Shaping a nanobody against a Pseudomonas DUF1652 protein

The target, a DUF1652 domain-containing protein from Pseudomonas, has this sequence: MFLSALELRNIIESSFLPRRCQCTLSPDMSMTVKVYADGETDQLDLVKTGIDAHQLNGCREINELIAVLRTDLQKHYTEPGHNQGLRKAF

The starting binder is a 120-residue nanobody: QVQLVESGGGLVQPGGSLRLSCAASGFTFSDNDMSWVRQAPGEGFEWVSSIFTNGMKLDGDSAKGRFTTSRDDAKNTLYLQMSNLQPEDTGVYYCATIQSLGDDRREISWGQGTQVTVSS

Modelled complex:
């Protein structure tokens, strides 16, 4: 199965709802995912760059990526100086 | 104006089933991906599932094997069939969609939610 860049972007961004998420895909199939903090702020809680999108061909691969990103987001909240309004990540 | 209205929640015993509905208006439903999100009492929000216009479905860990997301584009309605419900599934369930504002900007729209309570 092949997904368009827009389809892949929409899938990743939807999986982080209700948080704002920006997914961008470069011409070399390198993907960047930004997950924003809650509220009306441009503060980022996660920036993951250099994701190889060549391997994102179906639900399994995409779910595995989402799980990795959520783990990284959770680590962000458990670092010193974080978690001032959140109890868990999505 | 985008409007999403969830319904079908209620009180159910553990092991029970519920079917949630989300009635949508104010946008072209068939052109938009749709999602379910929930919030348990005293907890943050949890993404439950999404169904995409290309026919693909993606489920969060809580939904796998127990919940089925579907859509009826002719009725502008999103559904969540929940089975084998457990007390930890208690919460408010929201449908949501991401709207393009143009210029690569996006806005999240969601409804007021429907309460699901799983209790003996």
């Amino acid at each position: 199965m092949f997904l368009s860049a827009l389809e892949l972007r929409n899938i990743i961004e939807s999986s982080f709802l209700p948080r704002r998420c920006q997914c961008t895909l470069s011409p070399d199939m390198s993907m960047t995912v930004k997950v924003y903090a809650d509220g009306e702020t441009d503060q980022l809680d996660l920036v993951k760059t250099g994701i190889d999108a060549h391997q994102l061909n179906g639900c399994r691969e995409i779910n595995e990526l989402i799980a990795v990103l959520r783990t990284d987001l959770q680590k962000h909240y458990t670092e010193p100086g974080h978690n001032q309004g959140l109890r868990k990540a999505f | 104006q985008v409007q999403l209205v969830e319904s079908g929640g209620g009180l159910v015993q553990p092991g029970g089933s519920l079917r949630l509905s989300c009635a949508a208006s104010g946008f072209t439903f068939s052109d938009n991906d749709m999602s379910w999100v929930r919030q348990a009492p005293g907890e943050g929000f949890e993404w439950v599932s999404s169904i995409f216009t290309n026919g693909m479905k993606l489920d969060g860990d809580s939904a796998k094997g127990r919940f089925t997301t579907s859509r009826d584009d002719a009725k502008n309605t999103l559904y969540l069939q929940m089975s084998n419900l457990q007390p930890e599934d208690t919460g408010v369930y929201y449908c949501a969609t991401i709207q393009s504002l143009g210029d690569d900007r996006r806005e999240i729209s969601w409804g007021q939610g429907t309460q699901v309570t799983v209790s003996s």

Both chains are numbered sequentially, without antibody numbering. The site centers on a target helix carrying Glu7, Arg9, Asn10, Ile11, Glu13, Ser14 and Ser15. Beside it lie a loop with Leu17, Pro18 and Arg20, and a helical stretch around Cys59 and Asn63. The binder approaches with CDR2, CDR3 and part of its framework.

All structures and effects on binding here are a model's plausible estimates, not measurements. Each round edits the binder and is compared with the best design so far.

What does F52H+I108Y do, when binder Phe52 in CDR2 rests on target Ile11 and Ser14, and Ile108 in CDR3 on Leu17 and Arg20? The pair is predicted to improve binding and is kept. His52 still meets Ile11, while Tyr108 preserves the loop packing and adds a hydrogen bond to the target's Cys21 backbone. That bond may help, though the edits arrive together and binder Arg106 loses its bond to target Asn10.

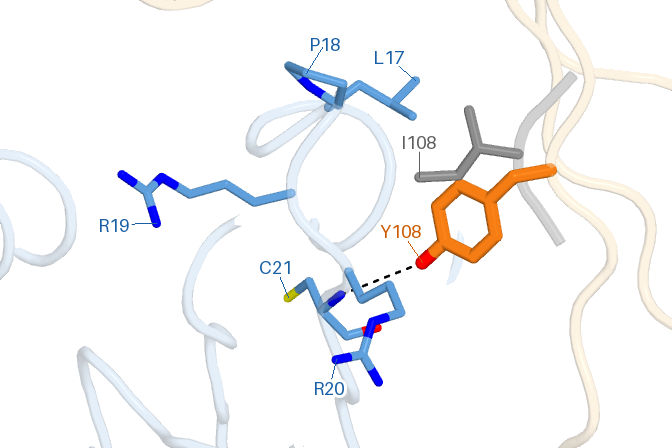
I108Y beside target Leu17, Arg20 and Cys21, with the old side chain gray, the new one orange and the target blue. Dashes in these pictures mark polar contacts in a single prediction; the text goes by what most predictions agree on, which may be fewer bonds.

How does S100R+R106L fare in CDR3? Ser100 grazes target Asn10, and Arg106 forms a salt bridge with Glu13 close to the like-charged Arg9. The combination is predicted to be beneficial and carries forward. Arg100 takes over the bridge, bonds to Asn10 and lies against Leu6, although it too is near Arg9. Leu106 covers Glu13, and binder Asp103 now engages Arg9. The positive charge seems better placed at 100.

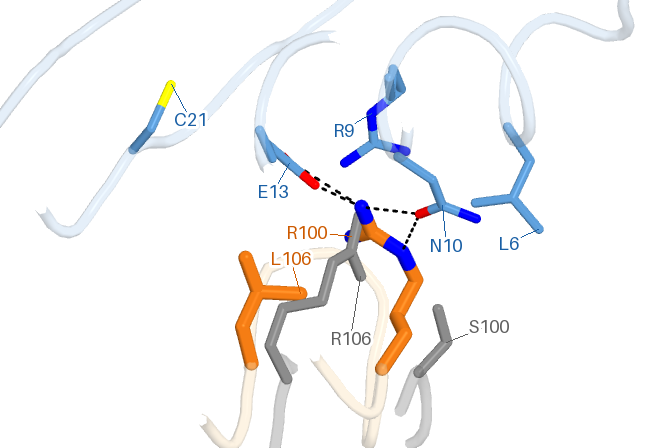
S100R+R106L with target Leu6, Arg9, Asn10 and Glu13.

What about D33E+N54V, where Asp33 in CDR1 skims target Asn10, Ile11 and Ser14, and Asn54 in CDR2 skims Met1 and Leu3? These edits are predicted to impair binding. Glu33 presses on Asn10 and Ile11, and Val54 on Met1. Crowding a carboxylate against the helix may cost more than the added contact returns.

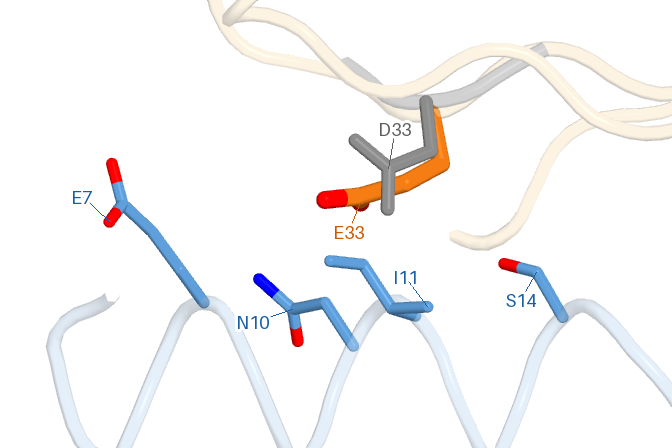
D33E near target Asn10, Ile11 and Ser14.

What follows from L58V+Y108F? Leu58 in CDR2 nestles among target Ile11, Ile62, Asn63 and Ile66, while Tyr108 holds the loop and Cys21. The change is predicted to be strongly deleterious, and no reliable complex emerges. Valine has less reach and phenylalanine lacks the hydroxyl, so either could be responsible.

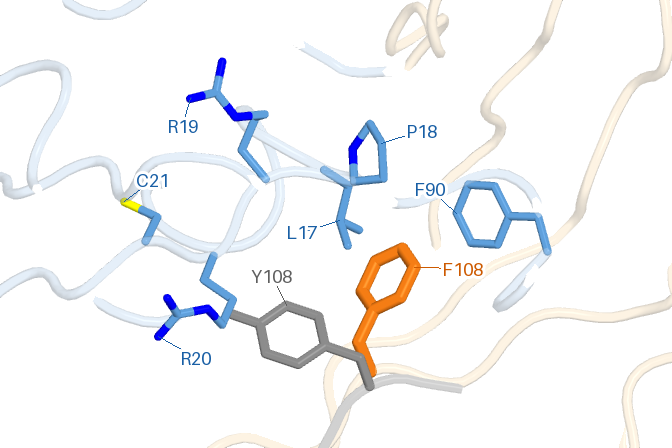
Y108F laid onto the earlier pose, by target Leu17, Arg20 and Cys21.

How does Y108T compare, replacing the ring that touches target Leu17, Arg20 and Cys21? It is predicted to impair binding. Thr108 retains only Leu17, which suggests that a hydroxyl needs a long scaffold to reach the backbone here.

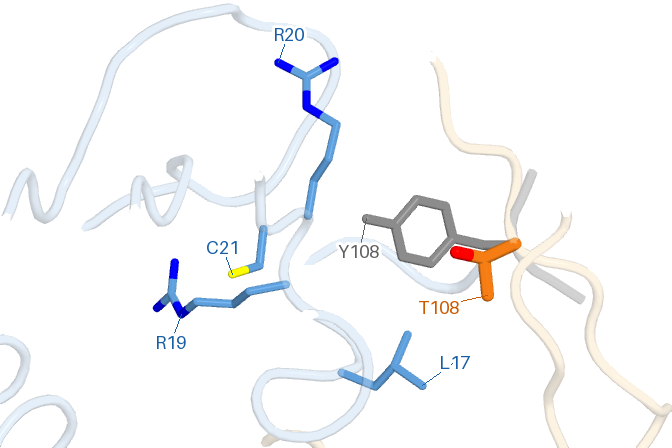
Y108T with target Leu17, Arg20 and Cys21.

What happens with R100Y+D103Q, when Arg100 bridges to target Glu13 and Asp103 to Arg9? A large loss of binding is predicted, with no dependable pose. Both charges disappear at once, probably taking the complementary pairing with them.

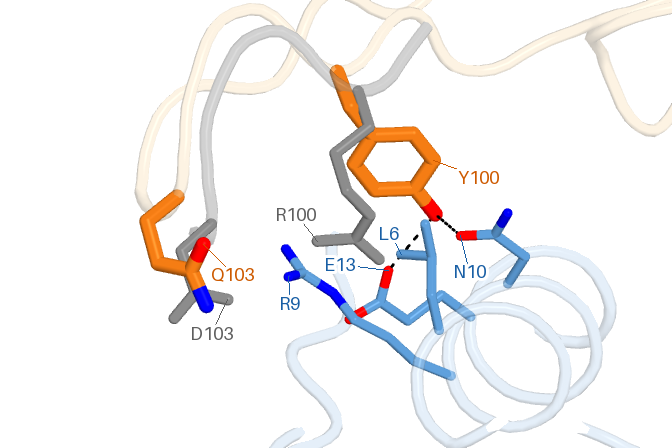
R100Y+D103Q by target Leu6, Arg9, Asn10 and Glu13.

And D103G, at the aspartate that holds target Arg9 by a salt bridge and a backbone hydrogen bond? This edit is predicted to be deleterious. Gly103 hardly reaches Arg9. Losing the charge is a likely cause, and glycine may also loosen the loop.

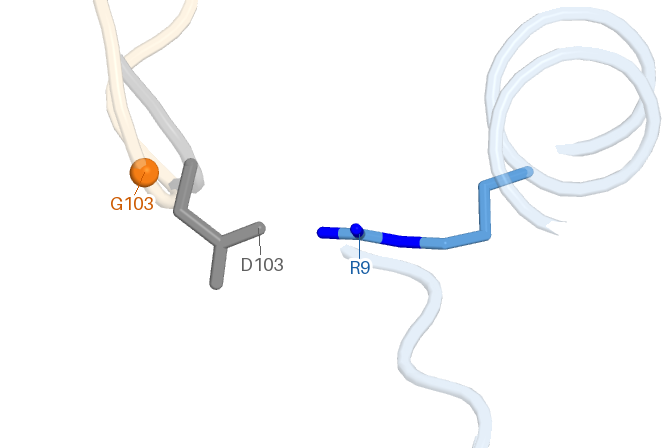
D103G next to target Arg9.

What comes of S50R+I98L, with Ser50 in CDR2 brushing target Ser14 and Ser15, and Ile98 in CDR3 lying on Glu13 and Leu17? The pair is predicted to impair binding severely, and the model cannot place the binder with confidence. Arginine may be too large for this spot, though leucine's different branching could also matter.

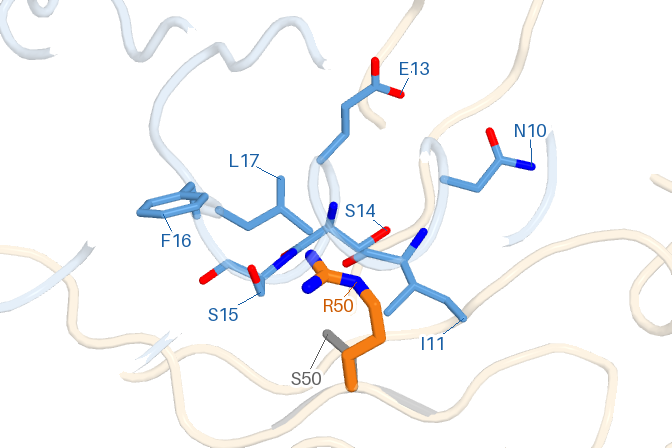
S50R laid onto the earlier pose, near target Ser14, Ser15 and Leu17.

How does S50N+I98Y fare at those same sites, over target Ser14 and Ser15 and over Glu13 and Leu17? It is predicted to be strongly deleterious. Asn50 hydrogen-bonds to Ser14, but Tyr98 lies on Asn10 and Ser14 instead, and binder Tyr108 loses Arg20 and Cys21. Extra bulk in the middle seems to disturb the grip on the loop.

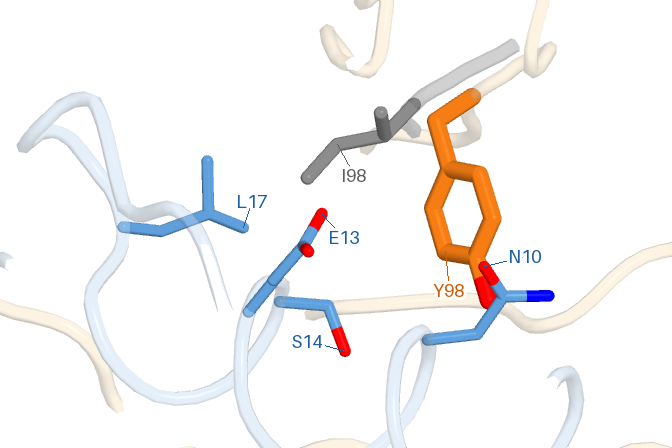
I98Y among target Asn10, Glu13, Ser14 and Leu17.

What does T53Y+D103Y bring, given that Thr53 in CDR2 just reaches target Glu7 and Asp103 pairs with Arg9? Binding is predicted to be greatly impaired. Tyr53 bonds to Glu7, and Tyr103 lies against Arg9 with the backbone bond intact. The salt bridge is gone, which may explain part of the drop.

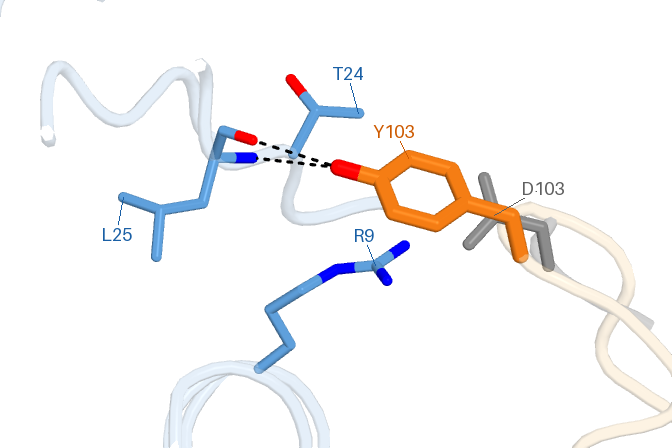
D103Y with target Arg9, Thr24 and Leu25.

Does E107H matter, at a CDR3 position with no consistent target contact? It is predicted to be neutral and is not kept. His107 likewise stays clear of the target, presumably leaving the interface as it was.

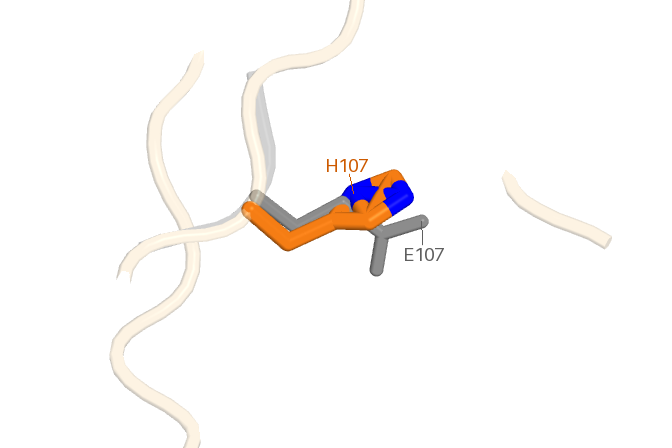
E107H, with no target residue near enough to draw.

What is the effect of S35V+M56Y? Ser35 in CDR1 lightly meets target Ser14 and Leu17, while Met56 in CDR2 lies on Ile11, Cys59 and Ile62. The edits are predicted to be highly deleterious. Val35 fits against Ser14 and Leu17, and Tyr56 trades Ile11 for Met1. A rigid ring may suit this patch less than flexible methionine, but the contacts do not explain so large a loss.

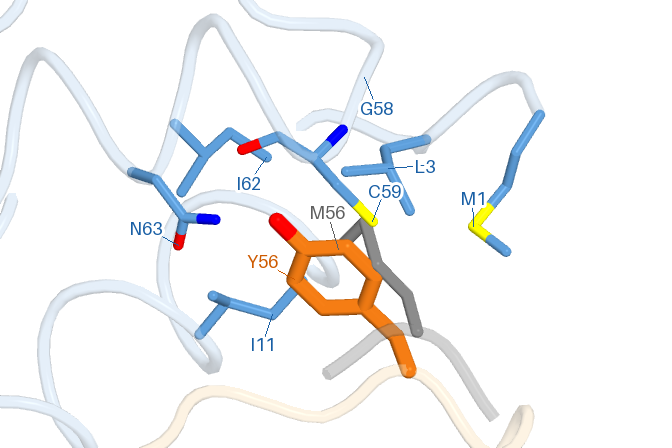
M56Y among target Met1, Ile11, Cys59 and Ile62.

How about S50K+D104E, where Ser50 skims target Ser14 and Ser15, and Asp104 in CDR3 bridges to Arg9 and makes a backbone bond with Gln22? This is predicted to impair binding greatly, leaving no trustworthy pose. Every enlargement of Ser50 accompanies a large loss, hinting at limited room, though each has a partner edit.

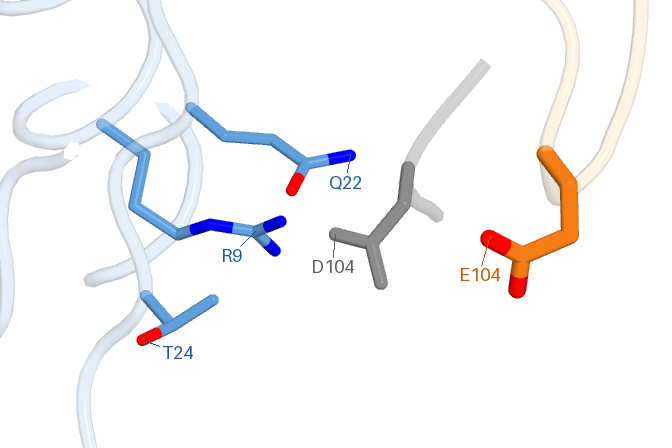
D104E laid onto the earlier pose, by target Arg9, Gln22 and Thr24.

Where does H52F+Y108T lead, with His52 here touching target Ile11 and bonding to Glu7, and Tyr108 on Leu17, Arg20 and Cys21? The pair is predicted to be deleterious. Phe52 returns to Ile11 and Ser14, and Thr108 keeps only Leu17. Y108T alone gives a similar decline, so little can be concluded about position 52.

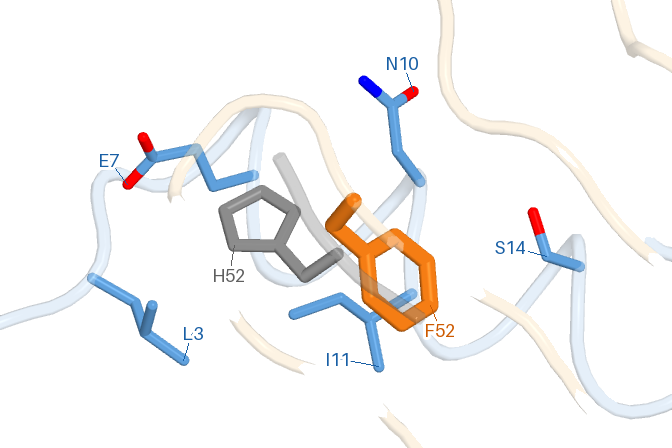
H52F near target Glu7, Ile11 and Ser14.

What does D33S do to a residue in glancing contact with target Asn10, Ile11 and Ser14? It is predicted to improve binding and joins the best design so far. Ser33 only brushes Asn10 and Ser14, so no new contact explains the gain. Removing a charge that lacks a partner may help, consistent with the earlier result involving Glu33.

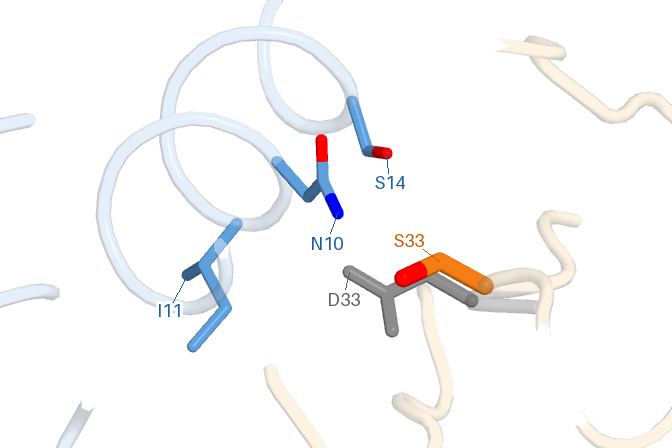
D33S beside target Asn10, Ile11 and Ser14.

How is A96D+L106Y received in CDR3, where Ala96 grazes target Leu17 and Leu106 covers Glu13 and Gln22? It is predicted to be severely deleterious, with no convincing complex. Burying aspartate beside a leucine is probably costly, and the larger ring at 106 might add strain.

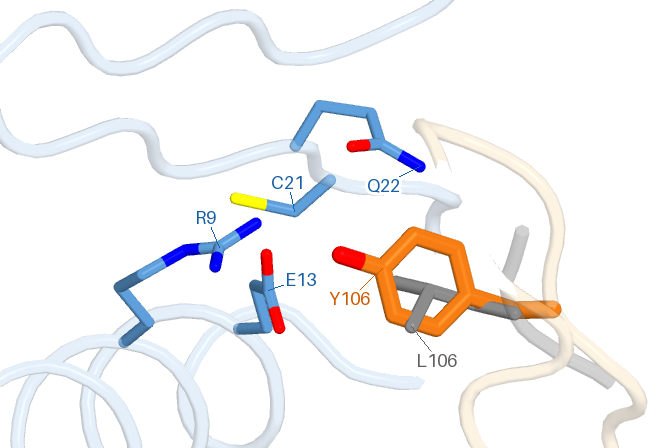
L106Y laid onto the earlier pose, near target Arg9, Glu13 and Gln22.

What results from L58E+R100Q, when Leu58 sits on target Ile11, Ile62 and Asn63, and Arg100 engages Leu6, Asn10 and Glu13? A major impairment is predicted. The binder shifts, Glu58 only skims target Arg60, and Gln100 finds no lasting partner. Framework contacts with Leu17 and Ser15 also vanish. Losing a hydrophobic contact and a salt bridge together plausibly unseats it.

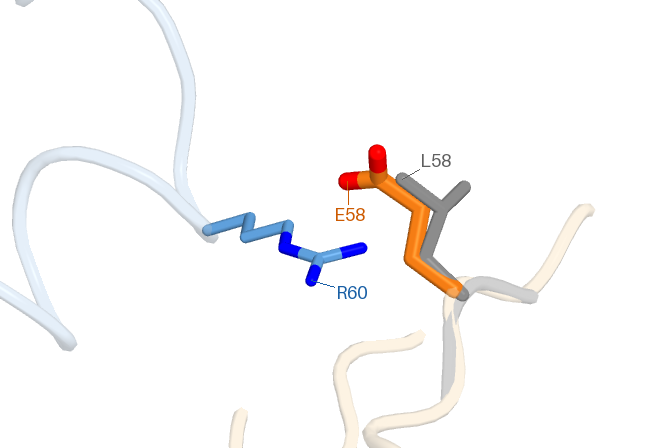
L58E near target Arg60, with the old binder laid onto the new pose.

What of N54E+A96Y, with Asn54 at the fringe of target Leu3 and Glu7, and Ala96 at the fringe of Leu17? These edits are predicted to impair binding. Tyr96 gains packing on Leu17 and Pro18, but Glu54 sits near the negative Glu7, and repulsion may outweigh that gain.

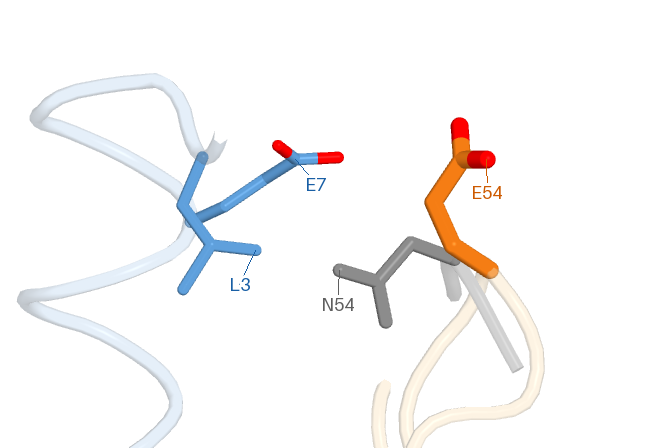
N54E with target Leu3 and Glu7.

How does L58Y+Y108F turn out, altering the leucine on target Ile11, Ile62 and Asn63 and the tyrosine bonded to Cys21? It is predicted to be strongly deleterious, and no pose is dependable. Tyr58 may overfill its space, but Phe108 again lacks the hydroxyl, so the blame cannot be divided.

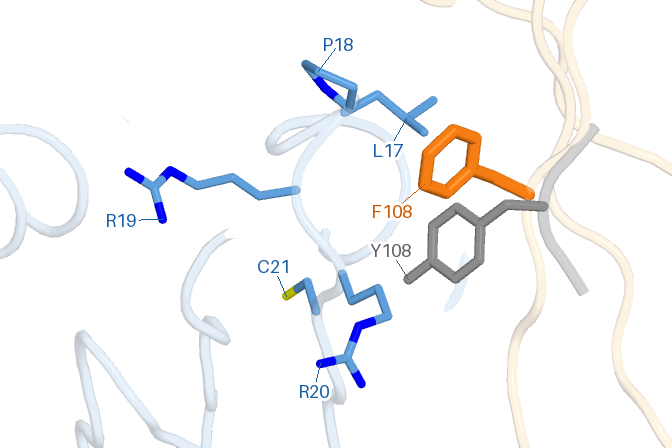
Y108F laid onto the earlier pose, with target Leu17, Arg20 and Cys21.

The best design overall carries D33S+F52H+S100R+R106L+I108Y. It has a confidently modelled interface and is predicted to bind far better than the start: QVQLVESGGGLVQPGGSLRLSCAASGFTFSDNSMSWVRQAPGEGFEWVSSIHTNGMKLDGDSAKGRFTTSRDDAKNTLYLQMSNLQPEDTGVYYCATIQRLGDDRLEYSWGQGTQVTVSS

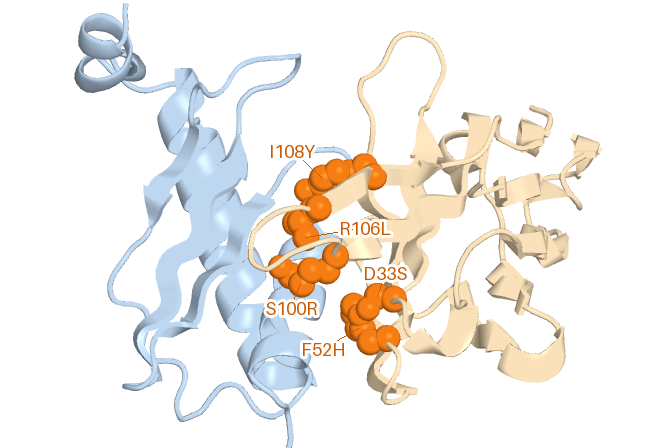
The final complex, target pale blue and binder pale orange, with side chains that differ from the start as orange spheres.

For this target, the predictions favor a hydrophobic core with well-placed polar groups around it. Binder Val37, Phe45, Trp47 and Ile98 cover target Ser15, Leu17 and Pro18. His52, Met56 and Leu58 cover the patch from target Leu3 and Ile11 to Cys59 and Ile62, with medium-sized nonpolar side chains favored at 56 and 58. In CDR3, the preference is for arginine at 100 facing target Glu13 and Asn10, aspartate at 103 near Arg9, leucine at 106, and tyrosine at 108 reaching the Cys21 backbone. Position 33 does best small and uncharged.

The predictions argue against shortening Tyr108 or removing the side chain of Asp103. With less certainty, because those edits come in pairs, they also discourage enlarging Ser50, replacing Leu58, Ile98 or Arg100, and placing acids beside target Glu7 or Leu17. Added contacts alone do not reliably improve predicted binding.